A tryptophan on one of the target's helices stands out at this site, with side chains from two binder helices gathered around it. The target is a GyrI-like domain-containing protein from Bacillaceae, and the binder is a three-helix miniprotein of 69 residues whose first helix lies across the target's helices and strands.

Target: MEIIKLEPFCIVGMKVVCDWRGLSVEMPKAWEEIRNRVMEIENLESNEFYDICLRVQGEEFTQLVGCRVFEINDVPPGMTGVLIPAASYAYFHHLRPENEIADSFGKLHGWVKEQGYTVDPTDFKIQKSSHPQEDGHHLYLRIQNI

Starting design: DDDDDDDLERNWRRALLRALRWLYVYLVYQMGGEYSDEDREEFREFLRNFDEYSREEIIEFVDRFLRRR

The predicted pose of the binder on its target:
């Protein structure tokens, strides 16, 4: 586990805003749509998928599933372009089965506190899927600089 | 037909698992004092055994969990 600074980066993909019940219906649709429509995205930097929790406010989630682009230009209909600002993150490369990622987030959160930092309560929590030829998931929790 | 159903179910299960991880992360950070360590462990155990549950069982578990406290 380590602290990483990420430069700003751009994502184009499907944005979903709803409560938990809505997420259970809409996130599967968003994933299916982005998988089927990735070829429509201009300026792709990588074919890796990002799953980003942009915000949680009360019971409302704002999720983004998409691909990293060099520059946001023409955004396909029904998609959204988002600039993720430069920030510091606690980082872990999860190599165990996908159903154990929540355990890794729990450990990462505990480790952040041990380092004397605070996880940013406002969001930018990121999960990047590895390339098909690379196993695992990259986990990022935005931290507050204190 | 059967292959299509298996692919759709696998895709739905993976997407739902991904959404549930974000819900879990939210419970740890945003709702910290409202859920006990035992509640959080129960959620993690549920996610570890995710493949054992139907879609309806998953939704019911989460709805019940969110009504706690």
């Amino acid at each position: 586990m380590e602290i990483i600074k990420l430069e700003p980066f751009c994502i184009v993909g499907m944005k979903v805003v709803c409560d938990w019940r809505g997420l259970s219906v809409e996130m599967p649709k968003a994933w299916e749509e982005i998988r089927n429509r990735v070829m429509e995205i201009e300026n792709l930097e990588s074919n890796e998928f990002y799953d980003i929790c942009l915000r949680v406010q009360g019971e409302e989630f704002t999720q983004l599933v998409g691909c990293r682009v060099f520059e946001i230009n023409d955004v396909p209909p029904g998609m959204t372009g988002v600039l993720i600002p430069a920030a510091s993150y606690a980082y872990f490369h999860h190599l165990r089965p996908e159903n154990e990622i929540a355990d890794s987030f729990g450990k990462l959160h505990g480790w952040v506190k041990e380092q004397g930092y605070t996880v940013d309560p406002t969001d930018f929590k990121i999960q990047k899927s590895s390339h098909p030829q690379e196993d695992g998931h990259h986990l990022y929790l935005r931290i507050q600089n204190i | 037909d059967d292959d299509d159903d298996d692919d759709l179910e696998r895709n739905w299960r993976r997407a739902l698992l991904r959404a549930l991880r974000w819900l879990y992360v939210y419970l740890v950070y945003q709702m910290g004092g409202e859920y006990s360590d035992e509640d959080r462990e129960e959620f993690r155990e549920f996610l570890r055994n995710f493949d054992e549950y139907s879609r309806e069982e998953i939704i019911e578990f989460v709805d019940r969990f969110l009504r706690r406290r």

Every structure here, like every gain, loss or tie, is a computational estimate rather than a measurement. Substituted residues always belong to the binder, and the partners they touch to the target.

The first mutant combines R18S, Y24F, Q30A and L66F. Arg18 lies against Trp31 and pairs with Glu98, Tyr24 touches Ala102, Gln30 hydrogen-bonds to the Pro121 backbone, and Leu66 rests on that tryptophan, Trp20. Compared with the starting design, its predicted binding is worse. Ser18 finds Asp51, but the Pro121 bond goes, and Glu98 loses its salt bridges to binder positions 18 and 21, which may be the cost.

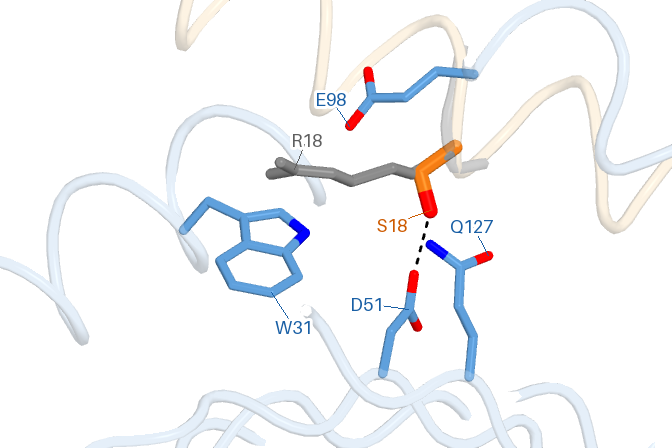
R18S near target Trp31, Asp51 and Glu98, with the old side chain gray, the new one orange and the target's residues blue. Dashes in these pictures mark polar contacts in a single prediction; the text follows the consensus of the predictions, so the two can differ.

V28L enlarges a valine that leans on His109. With it introduced, modelled affinity holds about steady. Leucine meets the same histidine, and the starting design stays.

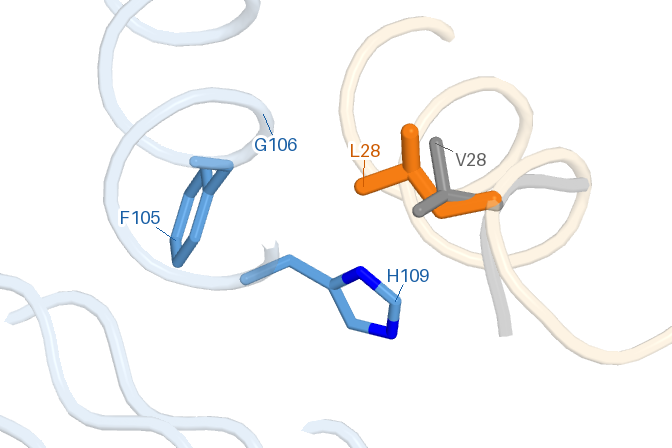
V28L beside target Phe105, Gly106 and His109.

L16Y, L20I, L23D and L47F replace four leucines: Leu16 on Ser24, Leu20 on Trp20, Leu23 on Trp20 and Phe61, and Leu47 grazing Asn99 and Ala102. The set is predicted to be strongly affinity-reducing. The mutant cannot be placed reliably, so there are no new contacts to read, though a carboxylate between two aromatic rings is a plausible liability.

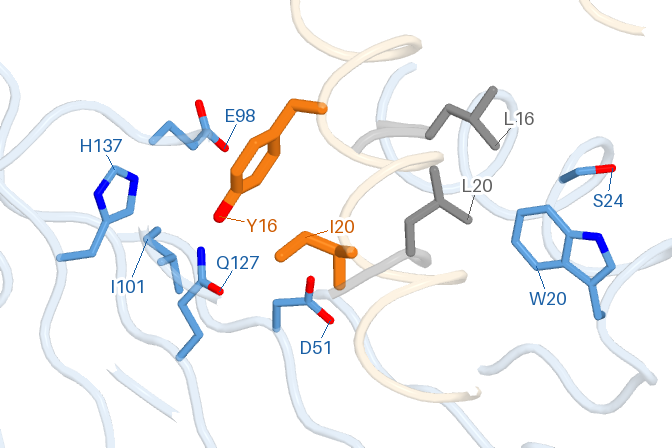
L16Y and L20I laid onto the earlier design's pose, with target Trp20 and Ser24 among the residues drawn.

Next come L20I, R21P, Y24F and I59K. Binder Arg21 reaches Glu98, Ile101 and Gln127, Leu20 and Tyr24 touch Trp20 and Ala102, and Ile59 skims Trp20 and Ser24. Given these, the binder is predicted to bind worse. Pro21 nestles against Ile101, Ala102 and Phe105 without polar bonds, and binder Trp22 loses its hydrogen bond to Asp51. Proline may be distorting the main helix.

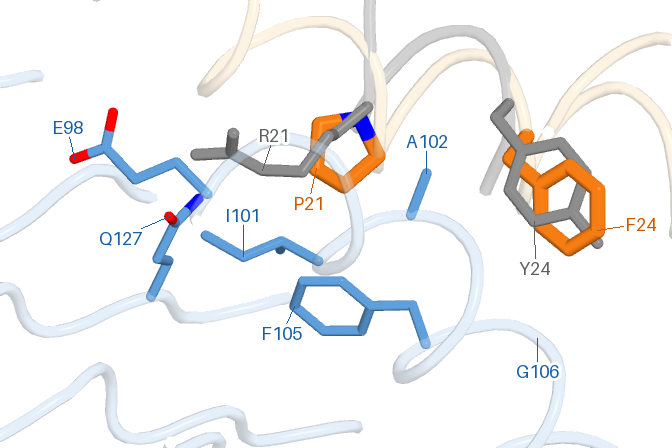
R21P and Y24F near target Glu98, Ile101, Ala102 and Phe105.

W22Y and Y29E change two aromatics. Trp22 fills a pocket lined by Asp51, Cys53, Gln63, Phe105 and Lys125 through Gln127, while Tyr29 touches His109, Val119, Lys125 and Leu141. There is reason to expect stronger binding from this pair. Tyr22 hydrogen-bonds to the backbones of Asp51, Lys125 and Gln127 and to the Asp51 and Gln127 side chains, and Glu29 forms a salt bridge with Lys125. A phenol seems well suited to such a polar pocket, although either substitution could be responsible. This becomes the best design so far.

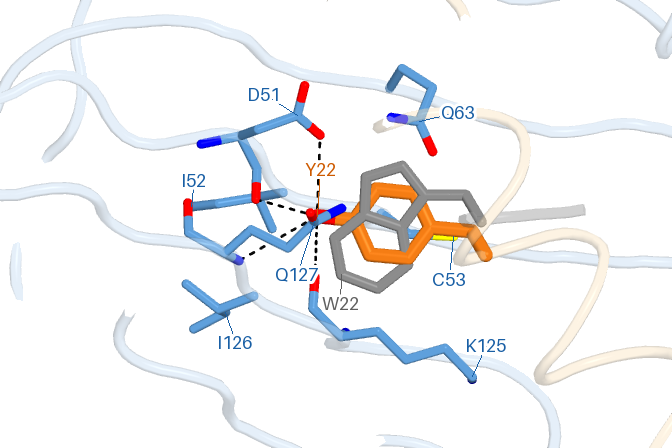
W22Y among target Asp51, Cys53, Gln63, Lys125 and Gln127.

On that background, L20M, Y22F, R44P and R69H alter a Trp20 contact, the pocket tyrosine, a salt bridge to Asp103 and a terminal residue with no regular partner. Set against the best design so far, the mutant's computed binding is worse. Phe22 occupies the pocket without hydrogen bonds, Pro44 gives up the salt bridge, and Met20 stays on Trp20. Either polar loss could matter.

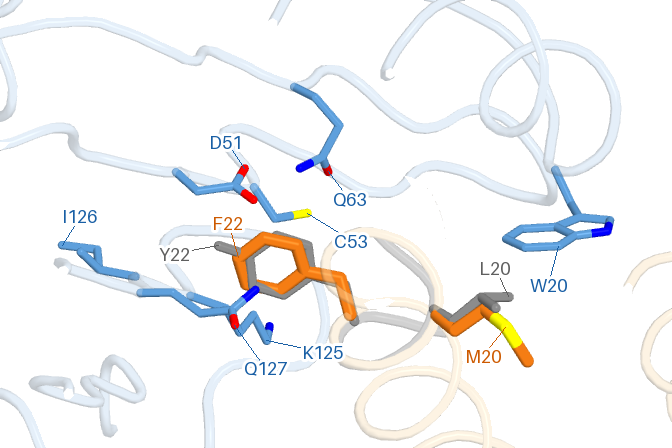
Y22F and L20M with target Trp20, Asp51, Lys125 and Gln127.

R48K and V62Y replace an arginine bonded to Asn99 and Asp103 and a valine resting on Trp20. With both introduced, predicted affinity falls sharply. Lys48 keeps the backbone bond to Asn99 but not the Asp103 salt bridge. Tyr62 still touches Trp20 while binder Leu16 and Leu20 lose it, suggesting that the bulky ring crowds them out.

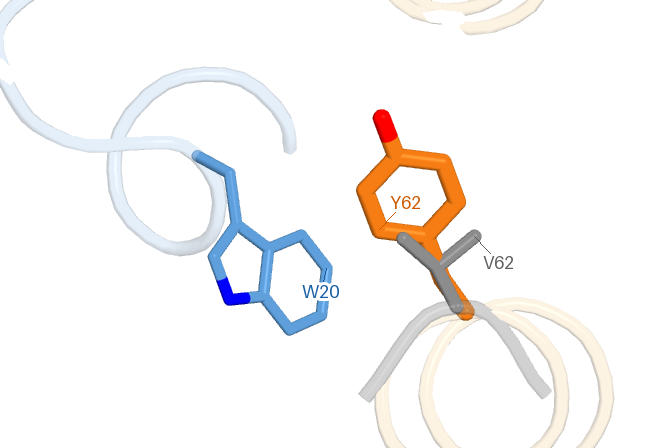
V62Y beside target Trp20.

R21N, Y22R, V28I and E29Y change, respectively, a Glu98 partner, the pocket residue, a His109 contact and the salt bridge to Lys125. The prediction marks them as affinity-reducing. Arg22 touches only Cys53, Asn21 only Ile101, and Ile28 hardly reaches His109, though Tyr29 recovers much of its earlier packing. Losing the pocket's hydrogen bonds is a likely cause.

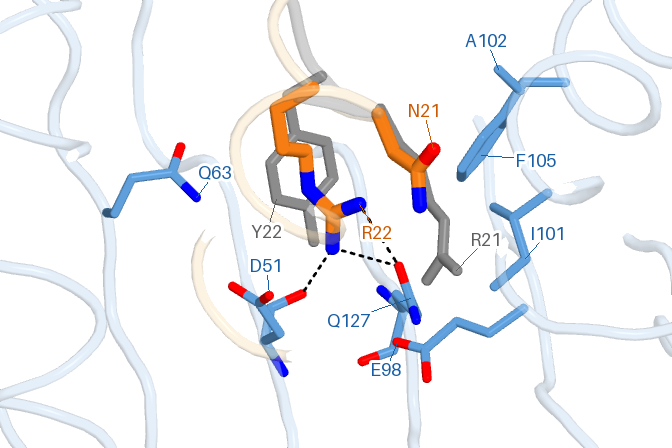
Y22R and R21N near target Asp51, Gln63, Glu98 and Ile101.

In N11Q, Y22L, M31Y and V62M, the outgoing Asn11 brushes Arg35, Tyr22 holds the pocket, Met31 has no lasting partner and Val62 meets Trp20. With these, the binder is predicted to bind less well. Leu22 packs widely but cannot hydrogen-bond through its side chain, and the other three keep similar contacts. Simply filling the pocket appears insufficient.

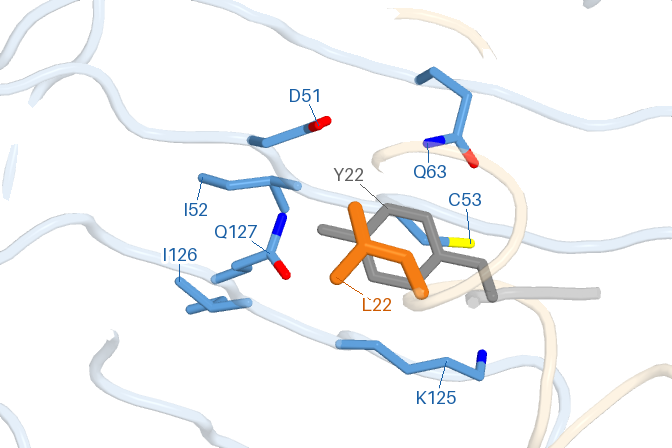
Y22L among target Asp51, Cys53, Lys125 and Gln127.

Another mutant carries R14I, Y22E, Y26W and I59M. Besides the pocket tyrosine, it replaces Arg14, paired with Glu98, Tyr26, on Val56 and the Gly58 backbone, and Ile59, at the fringe of Trp20 and Ser24. We can expect much weaker binding. Met59 gains packing and Trp26 moves to Phe61, but Ile14 forfeits the salt bridge and Glu22 makes none of tyrosine's hydrogen bonds. Target Asp51 may also repel the new carboxylate.

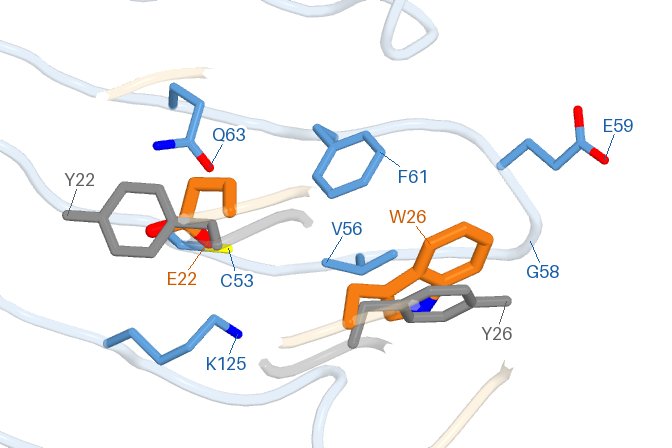
Y22E and Y26W near target Cys53, Val56, Phe61 and Gln63.

V28L now returns alongside Tyr22 and Glu29, with the valine still on His109. Compared with the best design so far, its predicted binding is better, and it is carried forward. Leu28 touches the same histidine, while binder Trp12 gains a bond to the Ser24 backbone and binder Arg48 a salt bridge to Glu100; bonds to the target's Lys125 and Gly58 backbones drop out. Since this substitution was neutral earlier, context seems to matter, perhaps through the smaller neighbour at position 29.

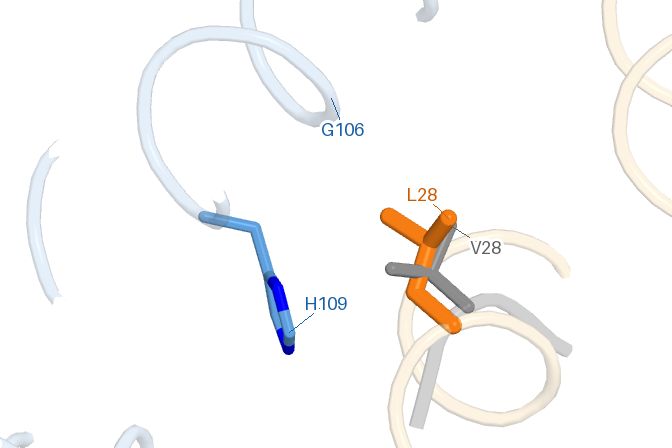
V28L beside target Gly106 and His109.

R14Y, L16V, A19Q and R21N all fall on the first helix. Arg14 pairs with Glu98, Leu16 touches Trp20 and Ser24, Ala19 scarcely reaches target Leu23 and Met27, and Arg21 contacts Glu98, Ile101, Phe105 and Gln127. With the four introduced, modelled affinity rises, and all are kept. Tyr14 lies on Trp31, Val16 retains Trp20, Gln19 reaches Met27 and hydrogen-bonds to Gln63, and Asn21 keeps all of arginine's partners except Glu98. Binder Asn11 also gains bonds to Pro28 and Arg35. Fuller coverage of this surface probably helps, but no single substitution can be credited.

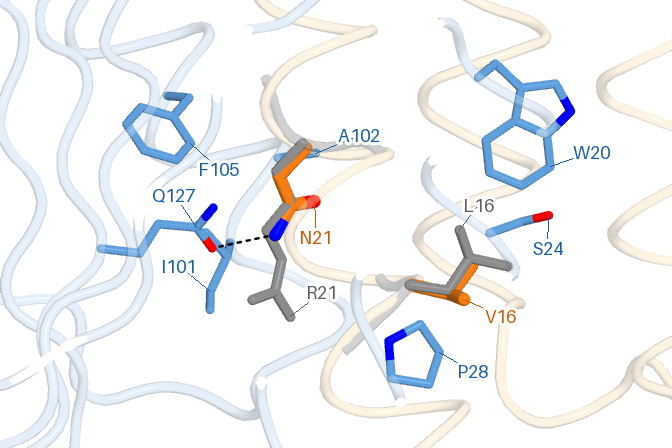
R21N and L16V with target Trp20, Ser24, Ile101, Phe105 and Gln127.

L17Y, L20F, Y24F and I59P replace residues touching target Glu98, Trp20, Ala102 and Arg21, respectively. The combination is computed to be affinity-reducing. Tyr17 adds bonds to the Glu98 and Asn99 backbones, but Pro59 leaves target Arg21 and binder Val16 comes off Trp20. A proline within the third helix, or extra bulk at position 20, may outweigh the gains.

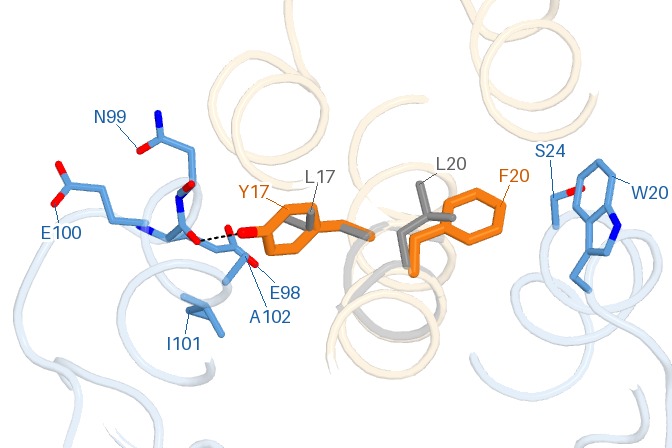
L17Y and L20F near target Trp20, Glu98, Asn99 and Ile101.

V25L lengthens a side chain set against Phe105, Lys125 and Leu141. Given leucine here, the binder is expected to bind much as before. The partners are unchanged, so the patch seems to accept either size, and valine stays.

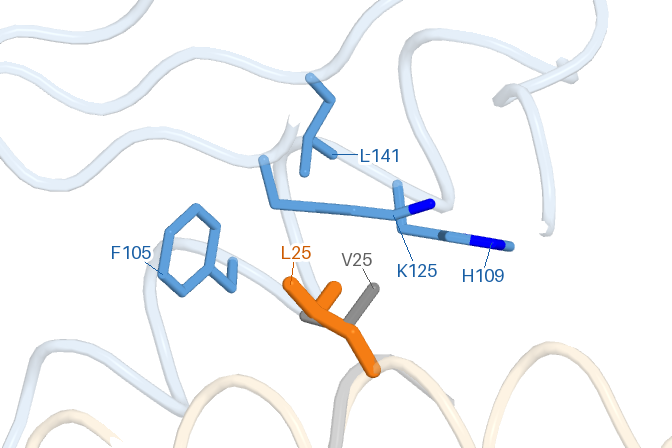
V25L among target Phe105, His109, Lys125 and Leu141.

V62F and L66I alter two residues resting on Trp20. There is reason to expect that they weaken binding. Both replacements still touch the indole, so the contacts offer no clear explanation, although every mutant that enlarges position 62 has lost ground.

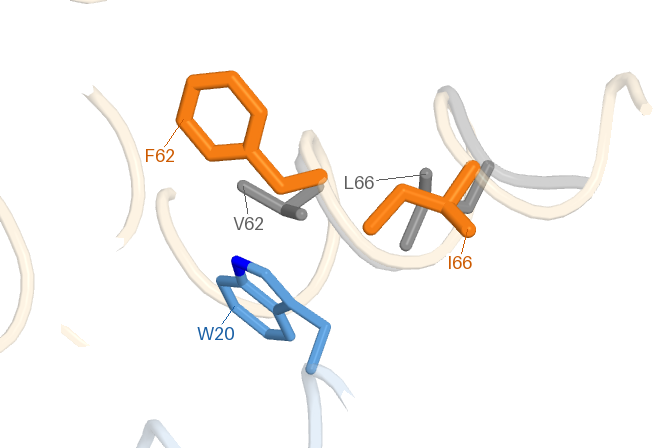
V62F and L66I around target Trp20.

V25L is tried again with E60D, the valine facing the same patch and Glu60 lacking any steady partner. Weighed against the best design so far, predicted binding is about equivalent. Leu25 keeps valine's partners and Asp60 acquires none, which fits the tie. Neither is retained.

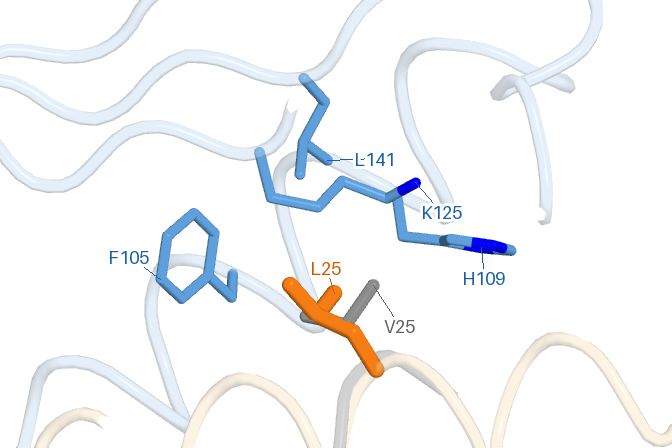
V25L with target Phe105, Lys125 and Leu141.

R69A removes the terminal arginine, which now forms a salt bridge with Glu59. With alanine introduced, computed affinity stays about level. The contact disappears, suggesting that an ion pair at a chain end is worth little. Arg69 remains in the design.

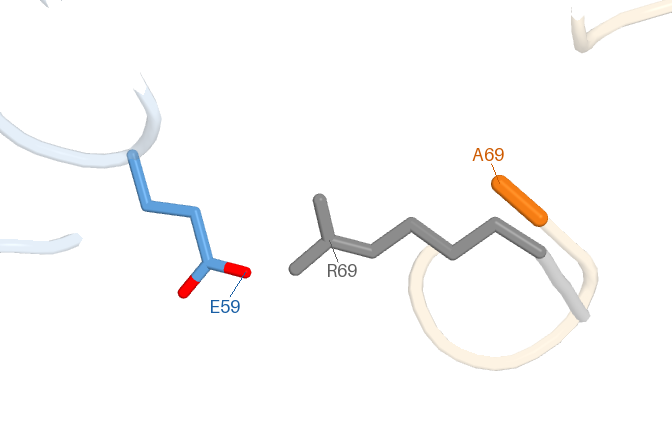
R69A beside target Glu59.

E29D shortens a glutamate that now hydrogen-bonds to His109 and lies against it, Val119 and Pro121. It is predicted to be affinity-neutral. Asp29 keeps the hydrogen bond and the Pro121 contact, which may be enough, and Glu29 stays.

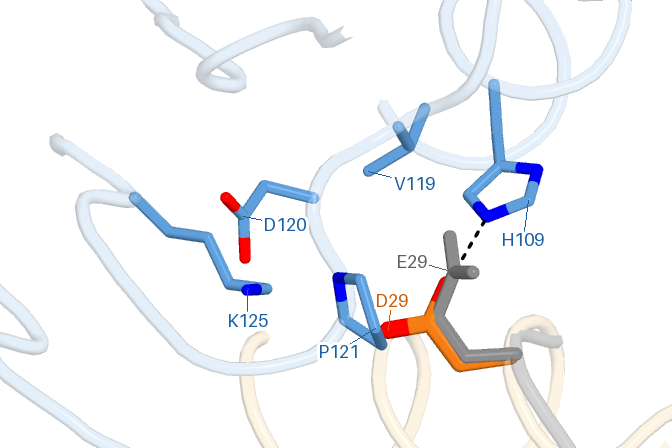
E29D near target His109, Val119, Pro121 and Lys125.

W12H, Y14L, L23K and D63A replace Trp12 on Ser24 and Pro28, Tyr14 on Trp31, Leu23 on Phe61, and Asp63, bonded to target Trp20 and Arg21. Given these, the binder is predicted to bind far worse. It shifts on the target: His12 disengages, Leu14 moves to Asn99, Ala63 loses both polar bonds, and Lys23 brings a charge to Phe61. Several anchors probably fail together.

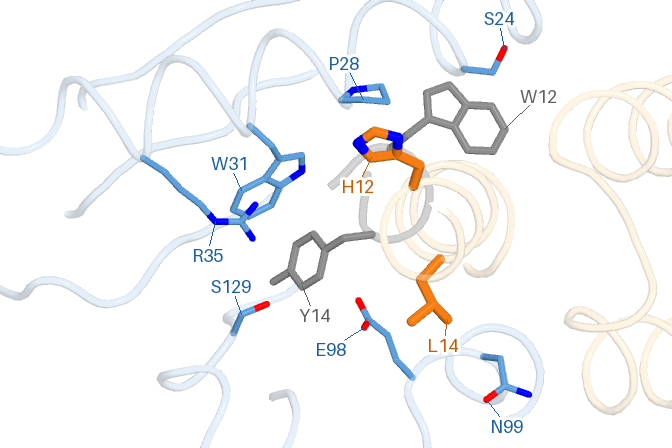
Y14L and W12H near target Ser24, Pro28, Trp31 and Asn99.

The best design overall carries R14Y, L16V, A19Q, R21N, W22Y, V28L and Y29E. Its interface is modelled with confidence, and it is predicted to bind far better than the start.

Final design: DDDDDDDLERNWRYAVLRQLNYLYVYLLEQMGGEYSDEDREEFREFLRNFDEYSREEIIEFVDRFLRRR

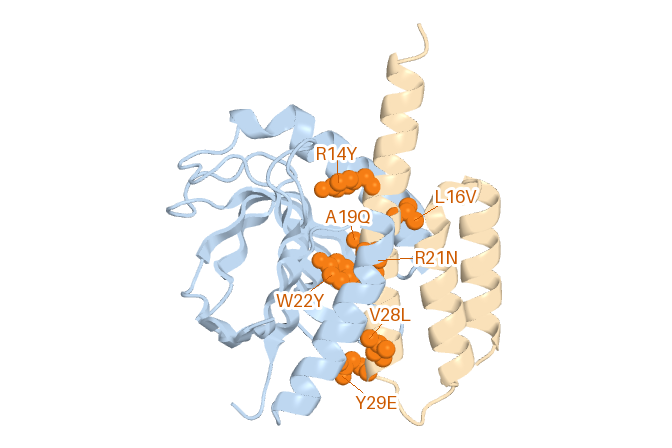
The whole final complex, with the target pale blue, the binder pale orange and side chains that differ from the start as orange spheres.

The predictions favor a tyrosine at binder position 22, offering a ring for packing and a hydroxyl for the polar pocket around target Asp51, Lys125 and Gln127. Every mutant that replaces it fares worse, though always with other substitutions present. Around target Trp20 they favor modest aliphatic side chains at positions 16, 20, 62 and 66, with binder Asp63 supplying a hydrogen bond. Toward target His109, they prefer leucine at 28 beside either acid at 29, and accept valine or leucine at 25. Tyrosine at 14, glutamine at 19 and asparagine at 21 are supported as a group with valine at 16, and the arginines at 44 and 48 complement target Asp103.

What the predictions disfavor, on the evidence of combined substitutions, is a charge at position 23 against target Phe61, extra bulk at 62, proline within the helices, and any side chain at 22 that gives up the pocket's hydrogen bonds.